The target is the oxoglutarate/iron-dependent oxygenase C-terminal degradation domain-containing protein from Entelegynae.

Target sequence: MDFLQVEKYEEICSVLNSDSVVWKQKGPPSRRRYEEIDNIEEVPSIVKECHALFSSEPFLVVLSNLTGLRLHPECADETVQMADINSTIRKWSPGSYTLLHDQSFLEYATLNAGLCFNCPEWEVEYGGYTSYVAKDEKEELLRVDPKPNSLALVYITEETANFIKYINCRAKESSSPCFQDIFSVYREKE

Starting nanobody, numbered sequentially along the chain: QVQLVESGGGSVQAGGSLRLSCAASGRTSILAYMAWFRQAPGKERENVAVINLRRGSTYYAESVKGRFTISRDNAKNTVYLQMNSLKPEDTAVYYCAAARYVYYPAGSTDGYAYWGQGTQVTVSS

Here is the predicted structure of the unmutated complex.
């Protein structure tokens, strides 16, 4: 099921693959290798607006209704504060990855929302999927593959960590060897 | 490593009430969600109610909204399903389930790694 109107989704895909977007390398290699948009204020407006959607009041209300989480202070009967939100636009290429993060920074539950661009016919053997792992057993609980125009919503607790699987050279065989995503992490207040 | 045990099932006349309990034991700290599912003869297992164990937020299938309430006892690792205004179509085996994460939409059986053995609820007209 398509998250964005197809024409808008395709326009964003085109812009993200163009020279109008500047990517900054994220490291160090001992922990991660991928790219992020450096300055959201300097990207074409269609991308900037899509990024802003994920922290917008209408979207937070939709997420609250879908998940039961209290992400926005619309309810007059409760002292609900707006969620802490971290949204990034990332680029994943052959050789990109993240490693399992330090568990001390994941001491609370989060809602993770991911939307991927430029990933037609992405195959699992390329890597590039998000792996959710039980911290105590090192067991993979869930694998989320990049899928075009599909919003992936995952709720995890502090007992779960995640990483992006290394993208191997087989991804170069696809029509789009690199893909991008908007990845938003929501933390309920109180 | 987590075991779920349901109780409280039985027979009741239409319009009556029952309260189901699901006791979780073992490594319960890894759980994010608990849920009740039900399965009538010849039908697929369907979600009835879901509760977030961290926040307490709840979700209900439309067919039971307003009649059923899911709740939890923080101290006892137990989840309850209060079923009021019961109808013959509520007749089913009710299953307690638990998950370490949720990949939305939450009503799918996917992701629920732990299941109880089920308890029969029969509503006679």
């Amino acid at each position: 099921m398509d998250f964005l109107q197809v024409e808008k989704y395709e326009e964003i895909c085109s812009v993200l693959n163009s020279d109008s977007v500047v990517w900054k390398q994220k490291g160090p290699p001992s922990r991660r290798r991928y790219e992020e948009i450096d300055n959201i204020e300097e990207v074409p407006s269609i991308v900037k607006e899509c990024h802003a959607l994920f922290s917008s009041e209408p979207f937070l209300v939709v997420l609250s209704n879908l998940t039961g989480l209290r992400l926005h202070p619309e309810c007059a009967d409760e002292t609900v504060q707006m969620a802490d939100i971290n949204s990034t636009i990332r680029k994943w290429s052959p050789g990109s990855y993240t490693l399992l993060h330090d568990q001390s920074f994941l001491e609370y539950a989060t809602l993770n929302a991911g939307l991927c661009f430029n990933c037609p016919e992405w195959e699992v053997e390329y890597g590039g999927y998000t792996s959710y792992v039980a911290k105590d057993e090192k067991e993979e609980l869930l694998r989320v593959d990049p899928k075009p125009n599909s919003l992936a919503l995952v709720y995890i607790t502090e007992e779960t960590a995640n990483f992006i699987k290394y993208i191997n050279c087989r991804a170069k065989e696809s029509s789009s060897p690199c893909f991008q995503d908007i990845f938003s992490v929501y933390r309920e207040k109180e | 490593q987590v075991q779920l045990v349901e109780s409280g099932g039985g027979s009741v006349q239409a319009g009556g009430s029952l309260r189901l309990s699901c006791a979780a034991s073992g490594r319960t700290s890894i759980l994010a969600y608990m849920a009740w599912f039900r399965q009538a003869p010849g039908k697929e297992r369907e979600n009835v109610a879901v509760i977030n164990l961290r926040r307490g937020s709840t979700y209900y299938a439309e067919s039971v909204k307003g009649r059923f309430t899911i709740s939890r006892d923080n101290a006892k690792n137990t989840v309850y399903l209060q079923m009021n205004s019961l109808k013959p179509e509520d007749t089913a085996v009710y299953y307690c389930a638990a998950a370490r994460y949720v990949y939305y939409p939450a009503g799918s059986t996917d992701g629920y790694a732990y299941w109880g053995q089920g308890t029969q609820v029969t509503v006679s007209s």

All structures and outcomes here are computed predictions, not laboratory measurements.

## Variant 1

N52L+R100G is predicted to hurt binding relative to the starting design, which remains the template, the best design so far. In CDR2, N52 hydrogen-bonds to and rests against target Y155, whereas leucine has no polar group and turns to target L69. In CDR3, glycine trades R100's salt bridges with target D136 and E137 and its packing on L141 for a backbone hydrogen bond to T160. Either loss could be responsible.

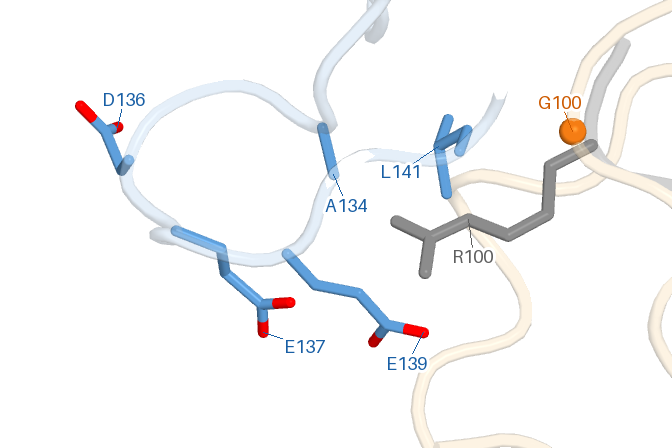
R100G near target D136, E137 and L141, with the old side chain gray, the new one orange and target residues blue. Throughout, dashed lines are the polar contacts of just the one model drawn; the description keeps to bonds found in a majority of the models.

## Variant 2

Y33F+Y101A likely gives a poorer binder than the template. In CDR1, phenylalanine keeps Y33's contact with target Y155. In CDR3, Y101 lies against target L141 and L142 and hydrogen-bonds to the L141 backbone, while alanine only grazes this nonpolar patch, making it the more evident suspect.

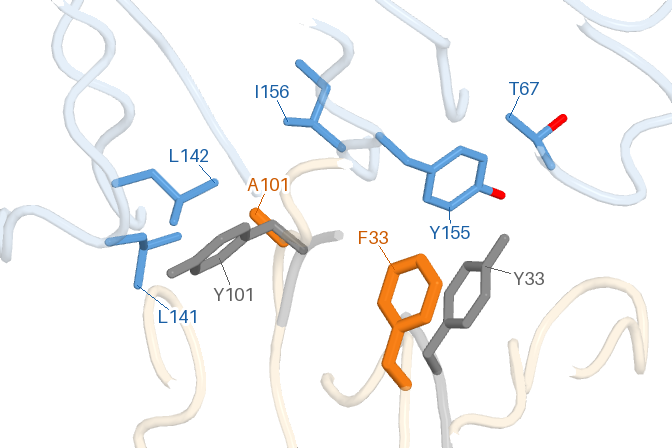
Y101A and Y33F with target T67, L141, L142 and Y155.

## Variant 3

With L31N+R55N, the binder is predicted to hold the target far less tightly. L31 in CDR1 only brushes target T157, and asparagine finds no stable partner. In CDR2, R55's salt bridge with target E188 becomes a neutral hydrogen bond. These modest changes do not explain so large a drop.

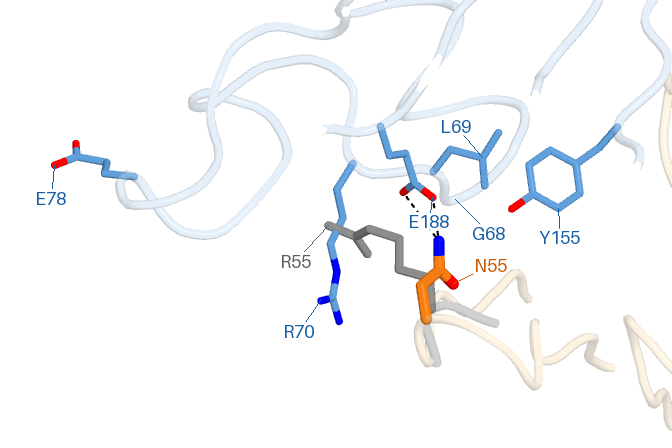
R55N beside target R70 and E188.

## Variant 4

Y33W+R55Y appears to leave predicted affinity lower. Tryptophan touches target L69 as well as Y155, but the binder's N52 stops packing against Y155. Tyrosine at 55 lies against target E188 and E190 without a salt bridge, perhaps a poor use of an aromatic ring on an acidic surface.

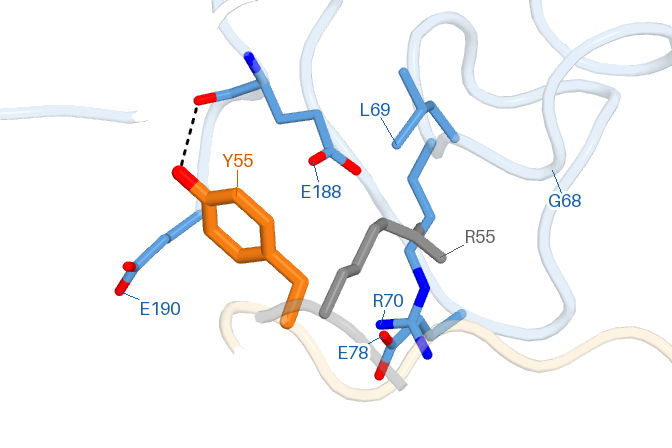
R55Y near target R70, E188 and E190.

## Variant 5

R100H+V102I falls far short of the template in the prediction. Histidine still touches target L141 but, shorter and mostly neutral, loses the salt bridges to D136 and E137. At neighboring position 102, isoleucine preserves the backbone hydrogen bond to target Y155, although the binder's A32 loses contact with that tyrosine. Lost charge pairing and added bulk are both plausible causes.

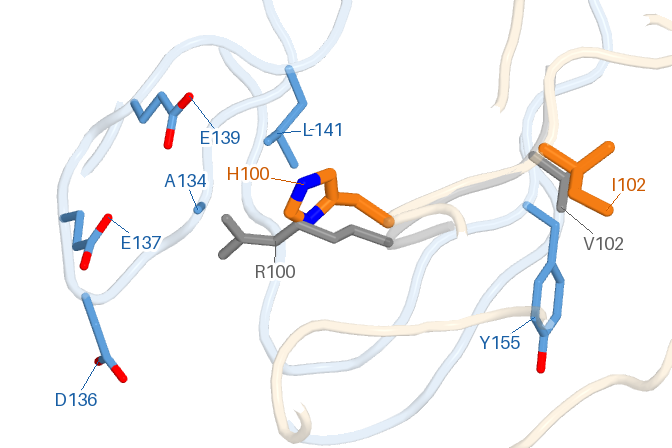
R100H and V102I with target D136, E137, L141 and Y155.

## Variant 6

Computed binding suffers greatly with R54Y+Y103W. In the template, R54 of CDR2 rests on target T157 and pairs with E158, while Y103 of CDR3 fits against target L142, A152 and V154. The variant cannot be placed reliably on the target, so charge loss and crowding remain conjectures.

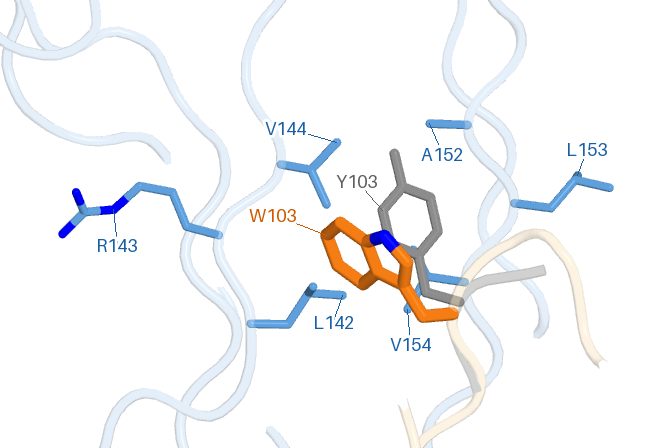
Y103W, laid onto the earlier design's pose, near target L142, A152 and V154.

## Variant 7

R54K+R55N likely makes a better binder and becomes the template. Lysine keeps the contacts with target T157 and E158 and adds A109. N55 hydrogen-bonds to target E188, rests against R70 and bonds to it through the binder backbone. A neutral amide may suit this site between opposite charges. R55N also occurs in variant 3, so that decline probably reflects L31N or the combination.

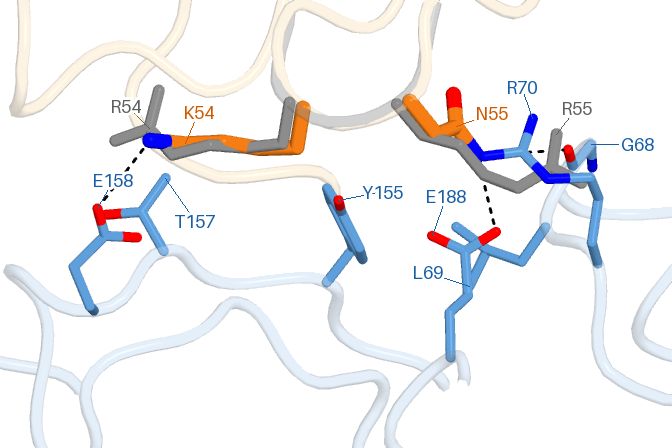
R55N and R54K with target R70, T157, E158 and E188.

## Variant 8

With R27K+Y101I, the binder is expected to grip the target more tightly, and both substitutions are carried forward. In CDR1, lysine keeps R27's salt bridge to target D136 and exchanges E137 for E159. Isoleucine gives up the tyrosine's hydrogen bond but reaches target Y132, V154 and I156 as well as L141 and L142. Its branched side chain seems to fit this hydrophobic patch well, though its share of the gain is not isolated.

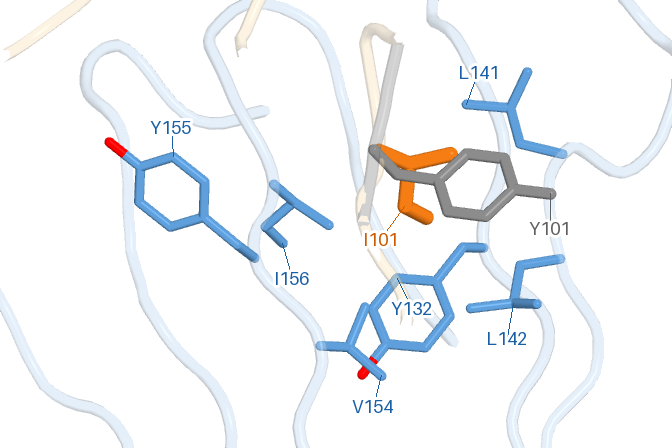
Y101I among target Y132, L141, L142, V154 and I156.

## Variant 9

S57Q+Y104D seems to leave computed affinity far lower, with no dependable bound pose. In the template, S57 of CDR2 hydrogen-bonds to the backbone of target G68. Y104 of CDR3 contacts target T67, L111, L153 and Y155 and pairs backbones with L153. Aspartate would put a charge in this largely nonpolar site, probably at considerable cost.

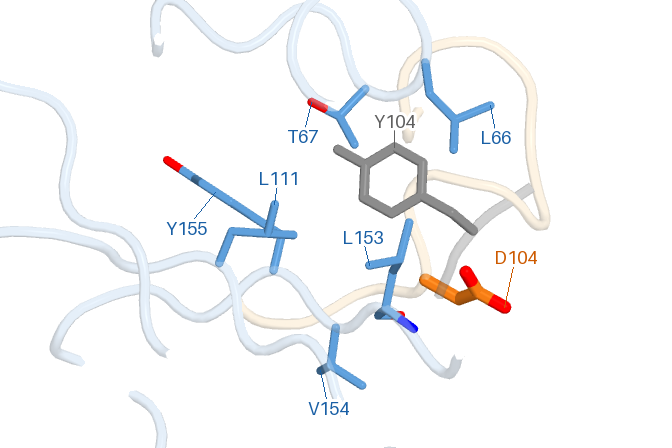
Y104D near target T67, L111, L153 and Y155.

## Variant 10

S29T+V102I is modelled to perform far below the template. Position 29 in CDR1 stays marginal, skimming target E159 instead of E158. I102 retains the backbone bond to target Y155 but loses valine's packing against it, and the binder's I30 and R100 lose their bonds to target T157. Together with variant 5, this suggests little room for an extra carbon at 102.

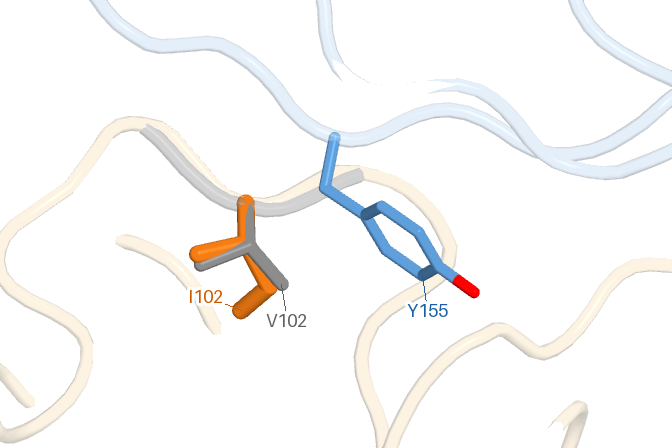
V102I beside target Y155.

## Variant 11

A32T+N55M is predicted to weaken binding greatly. Threonine in CDR1 adds target T157 to alanine's contact with Y155. Methionine keeps the backbone bond to target R70, but cannot reproduce N55's hydrogen bonds to E188 and the G68 backbone. The loss may come from those missing bonds or from extra bulk at 32.

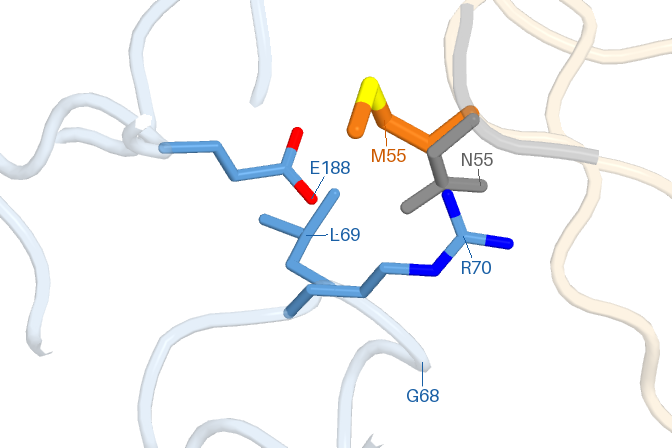
N55M near target G68, R70 and E188.

## Variant 12

K54N+Y103W is likely a much poorer binder than the template. Asparagine hydrogen-bonds to target Y155 in place of lysine's contact with T157 and salt bridge to E158. Tryptophan keeps target L142 and V154 but loses V144 and A152, suggesting an awkward fit. As in variant 6, the larger ring accompanies charge loss at 54, so their effects cannot be separated.

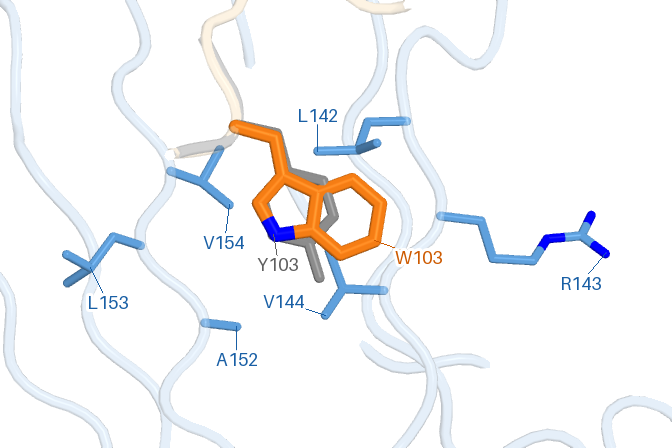
Y103W against target L142, V144, A152 and V154.

## Variant 13

With Y33T+S57A, the binder is expected to attach less firmly. Y33 rests on target Y155 and, in this template, hydrogen-bonds to the T67 backbone; the short threonine sustains neither contact. Alanine touches target G68 but lacks the hydroxyl that bonds to its backbone. Both changes remove polar anchors, which may explain the decline.

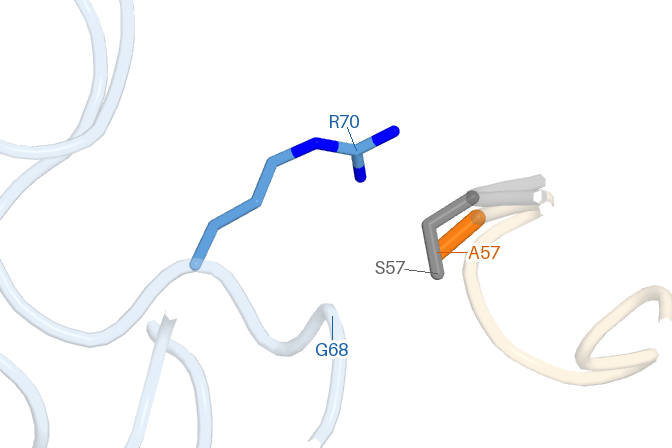
S57A near target G68 and R70.

## Variant 14

N55D+Y104S appears to leave predicted affinity much lower, and no reliable pose emerges. Aspartate would place a negative charge beside target E188, and serine would vacate the space that Y104 fills against target L111, L153 and Y155. The parallel with variant 9 suggests that this ring is an anchor.

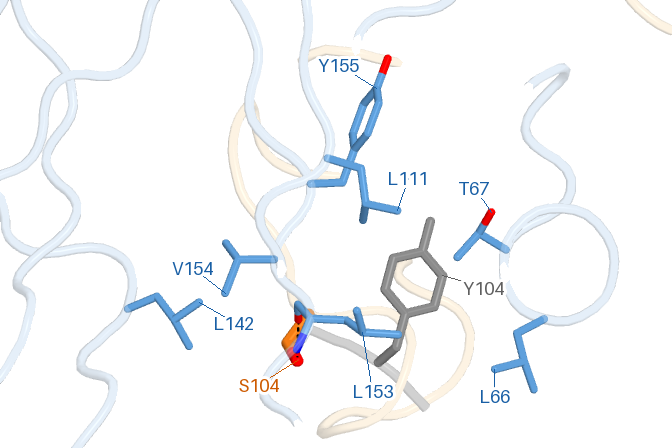
Y104S near target T67, L111, L153 and Y155.

## Variant 15

K27R+Y114D outperforms the template in the prediction and replaces it. The restored arginine keeps the salt bridge to target E159, exchanges D136 for E137 and hydrogen-bonds to the K135 backbone. Nearby, the binder's S29 bonds to target E159 and I30 settles against A134. Y114 in CDR3 only skims target E137, and aspartate makes no lasting contact. The visible gains lie mainly in CDR1, but an indirect effect of Y114D is possible.

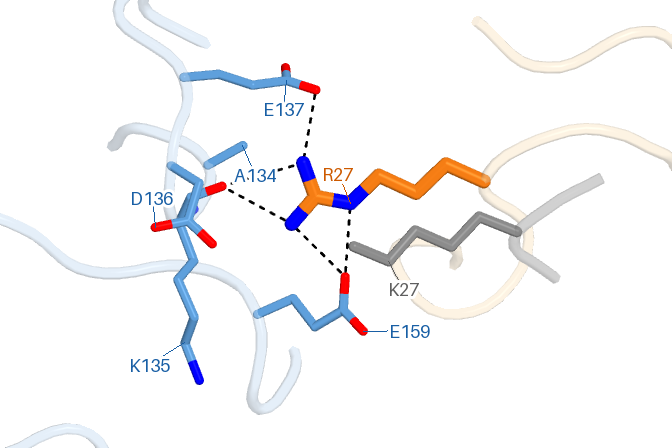
K27R with target K135, D136, E137 and E159.

## Variant 16

Modelled binding drops sharply with I30L+I101T. Leucine shifts from target A134 to E159, and the binder's R27 and S29 lose their bonds to that glutamate. Threonine hydrogen-bonds to the backbone of target Y155 but retains only L141 among isoleucine's hydrophobic partners. As with alanine, a small side chain seems to underfill this patch.

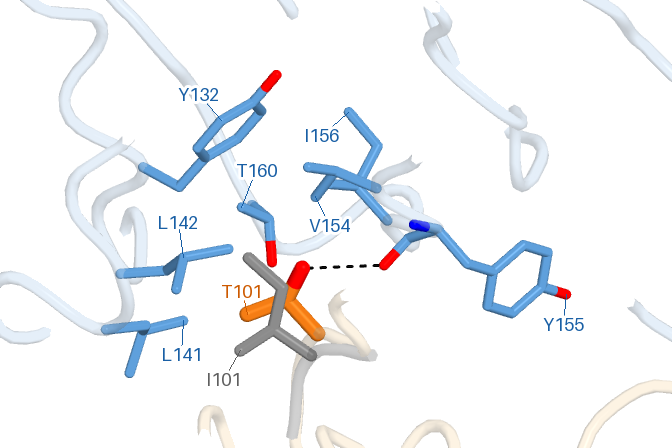
I101T near target Y132, L141, L142, V154, Y155 and I156.

## Variant 17

I30T+L31F likely yields a far poorer binder. Phenylalanine, like leucine, only brushes target T157. Threonine leaves target A134 for E159, and the binder's R27 and S29 again lose their bonds to E159. Isoleucine at 30 may help position CDR1, although L31F could contribute to the drop.

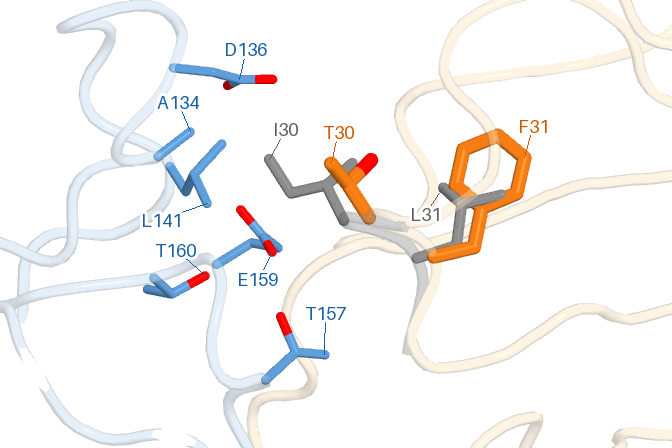
I30T and L31F with target A134, T157 and E159.

## Variant 18

With K54R+N55R, the binder is predicted to hold the target much more weakly. R54 keeps target T157 and E158 but loses A109. R55 forms salt bridges with target E188 and E190, yet sits near the like charge of R70, and the binder's CDR1 loses its bonds to target E159. Reversing variant 7 thus supports the lysine and asparagine pair, and suggests that extra salt bridges need not help.

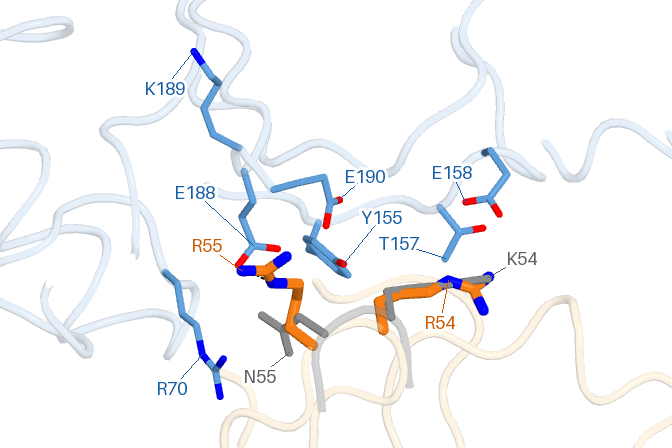
N55R and K54R with target R70, E158, E188 and E190.

## The final design

The best design overall is variant 15, which differs from the start by R54K+R55N+Y101I+Y114D. It is predicted to bind far better than the starting nanobody, with a confidently modelled interface.

Final sequence: QVQLVESGGGSVQAGGSLRLSCAASGRTSILAYMAWFRQAPGKERENVAVINLKNGSTYYAESVKGRFTISRDNAKNTVYLQMNSLKPEDTAVYYCAAARIVYYPAGSTDGYADWGQGTQVTVSS

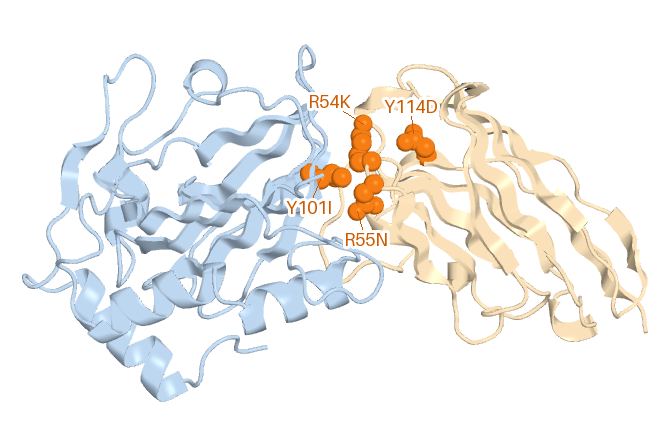
The final complex, with the target pale blue, the binder pale orange and side chains that differ from the start as orange spheres.

## What the target favors

The predictions favor a hydrophobic CDR3 laid along the target strand containing L153 and Y155, with backbone hydrogen bonds from the binder's Y104 and V102. They prefer isoleucine at 101 for the patch around target L141 and L142, valine at 102, and tyrosines at 103 and 104. The binder's A32, Y33 and N52 gather around target Y155, and R100 rests on L141.

At the edges, they favor R27 and S29 toward the target's acidic loops, I30 against target A134, K54 opposite target E158, a neutral N55 near target R70 and E188, and the S57 hydroxyl at target G68.

They disfavor small or polar side chains at binder positions 101 and 104, added bulk at 102 and 103, loss of the positive charge at 54, and changes to I30 or L31. Because every variant pairs two substitutions, these preferences for individual positions remain inferences.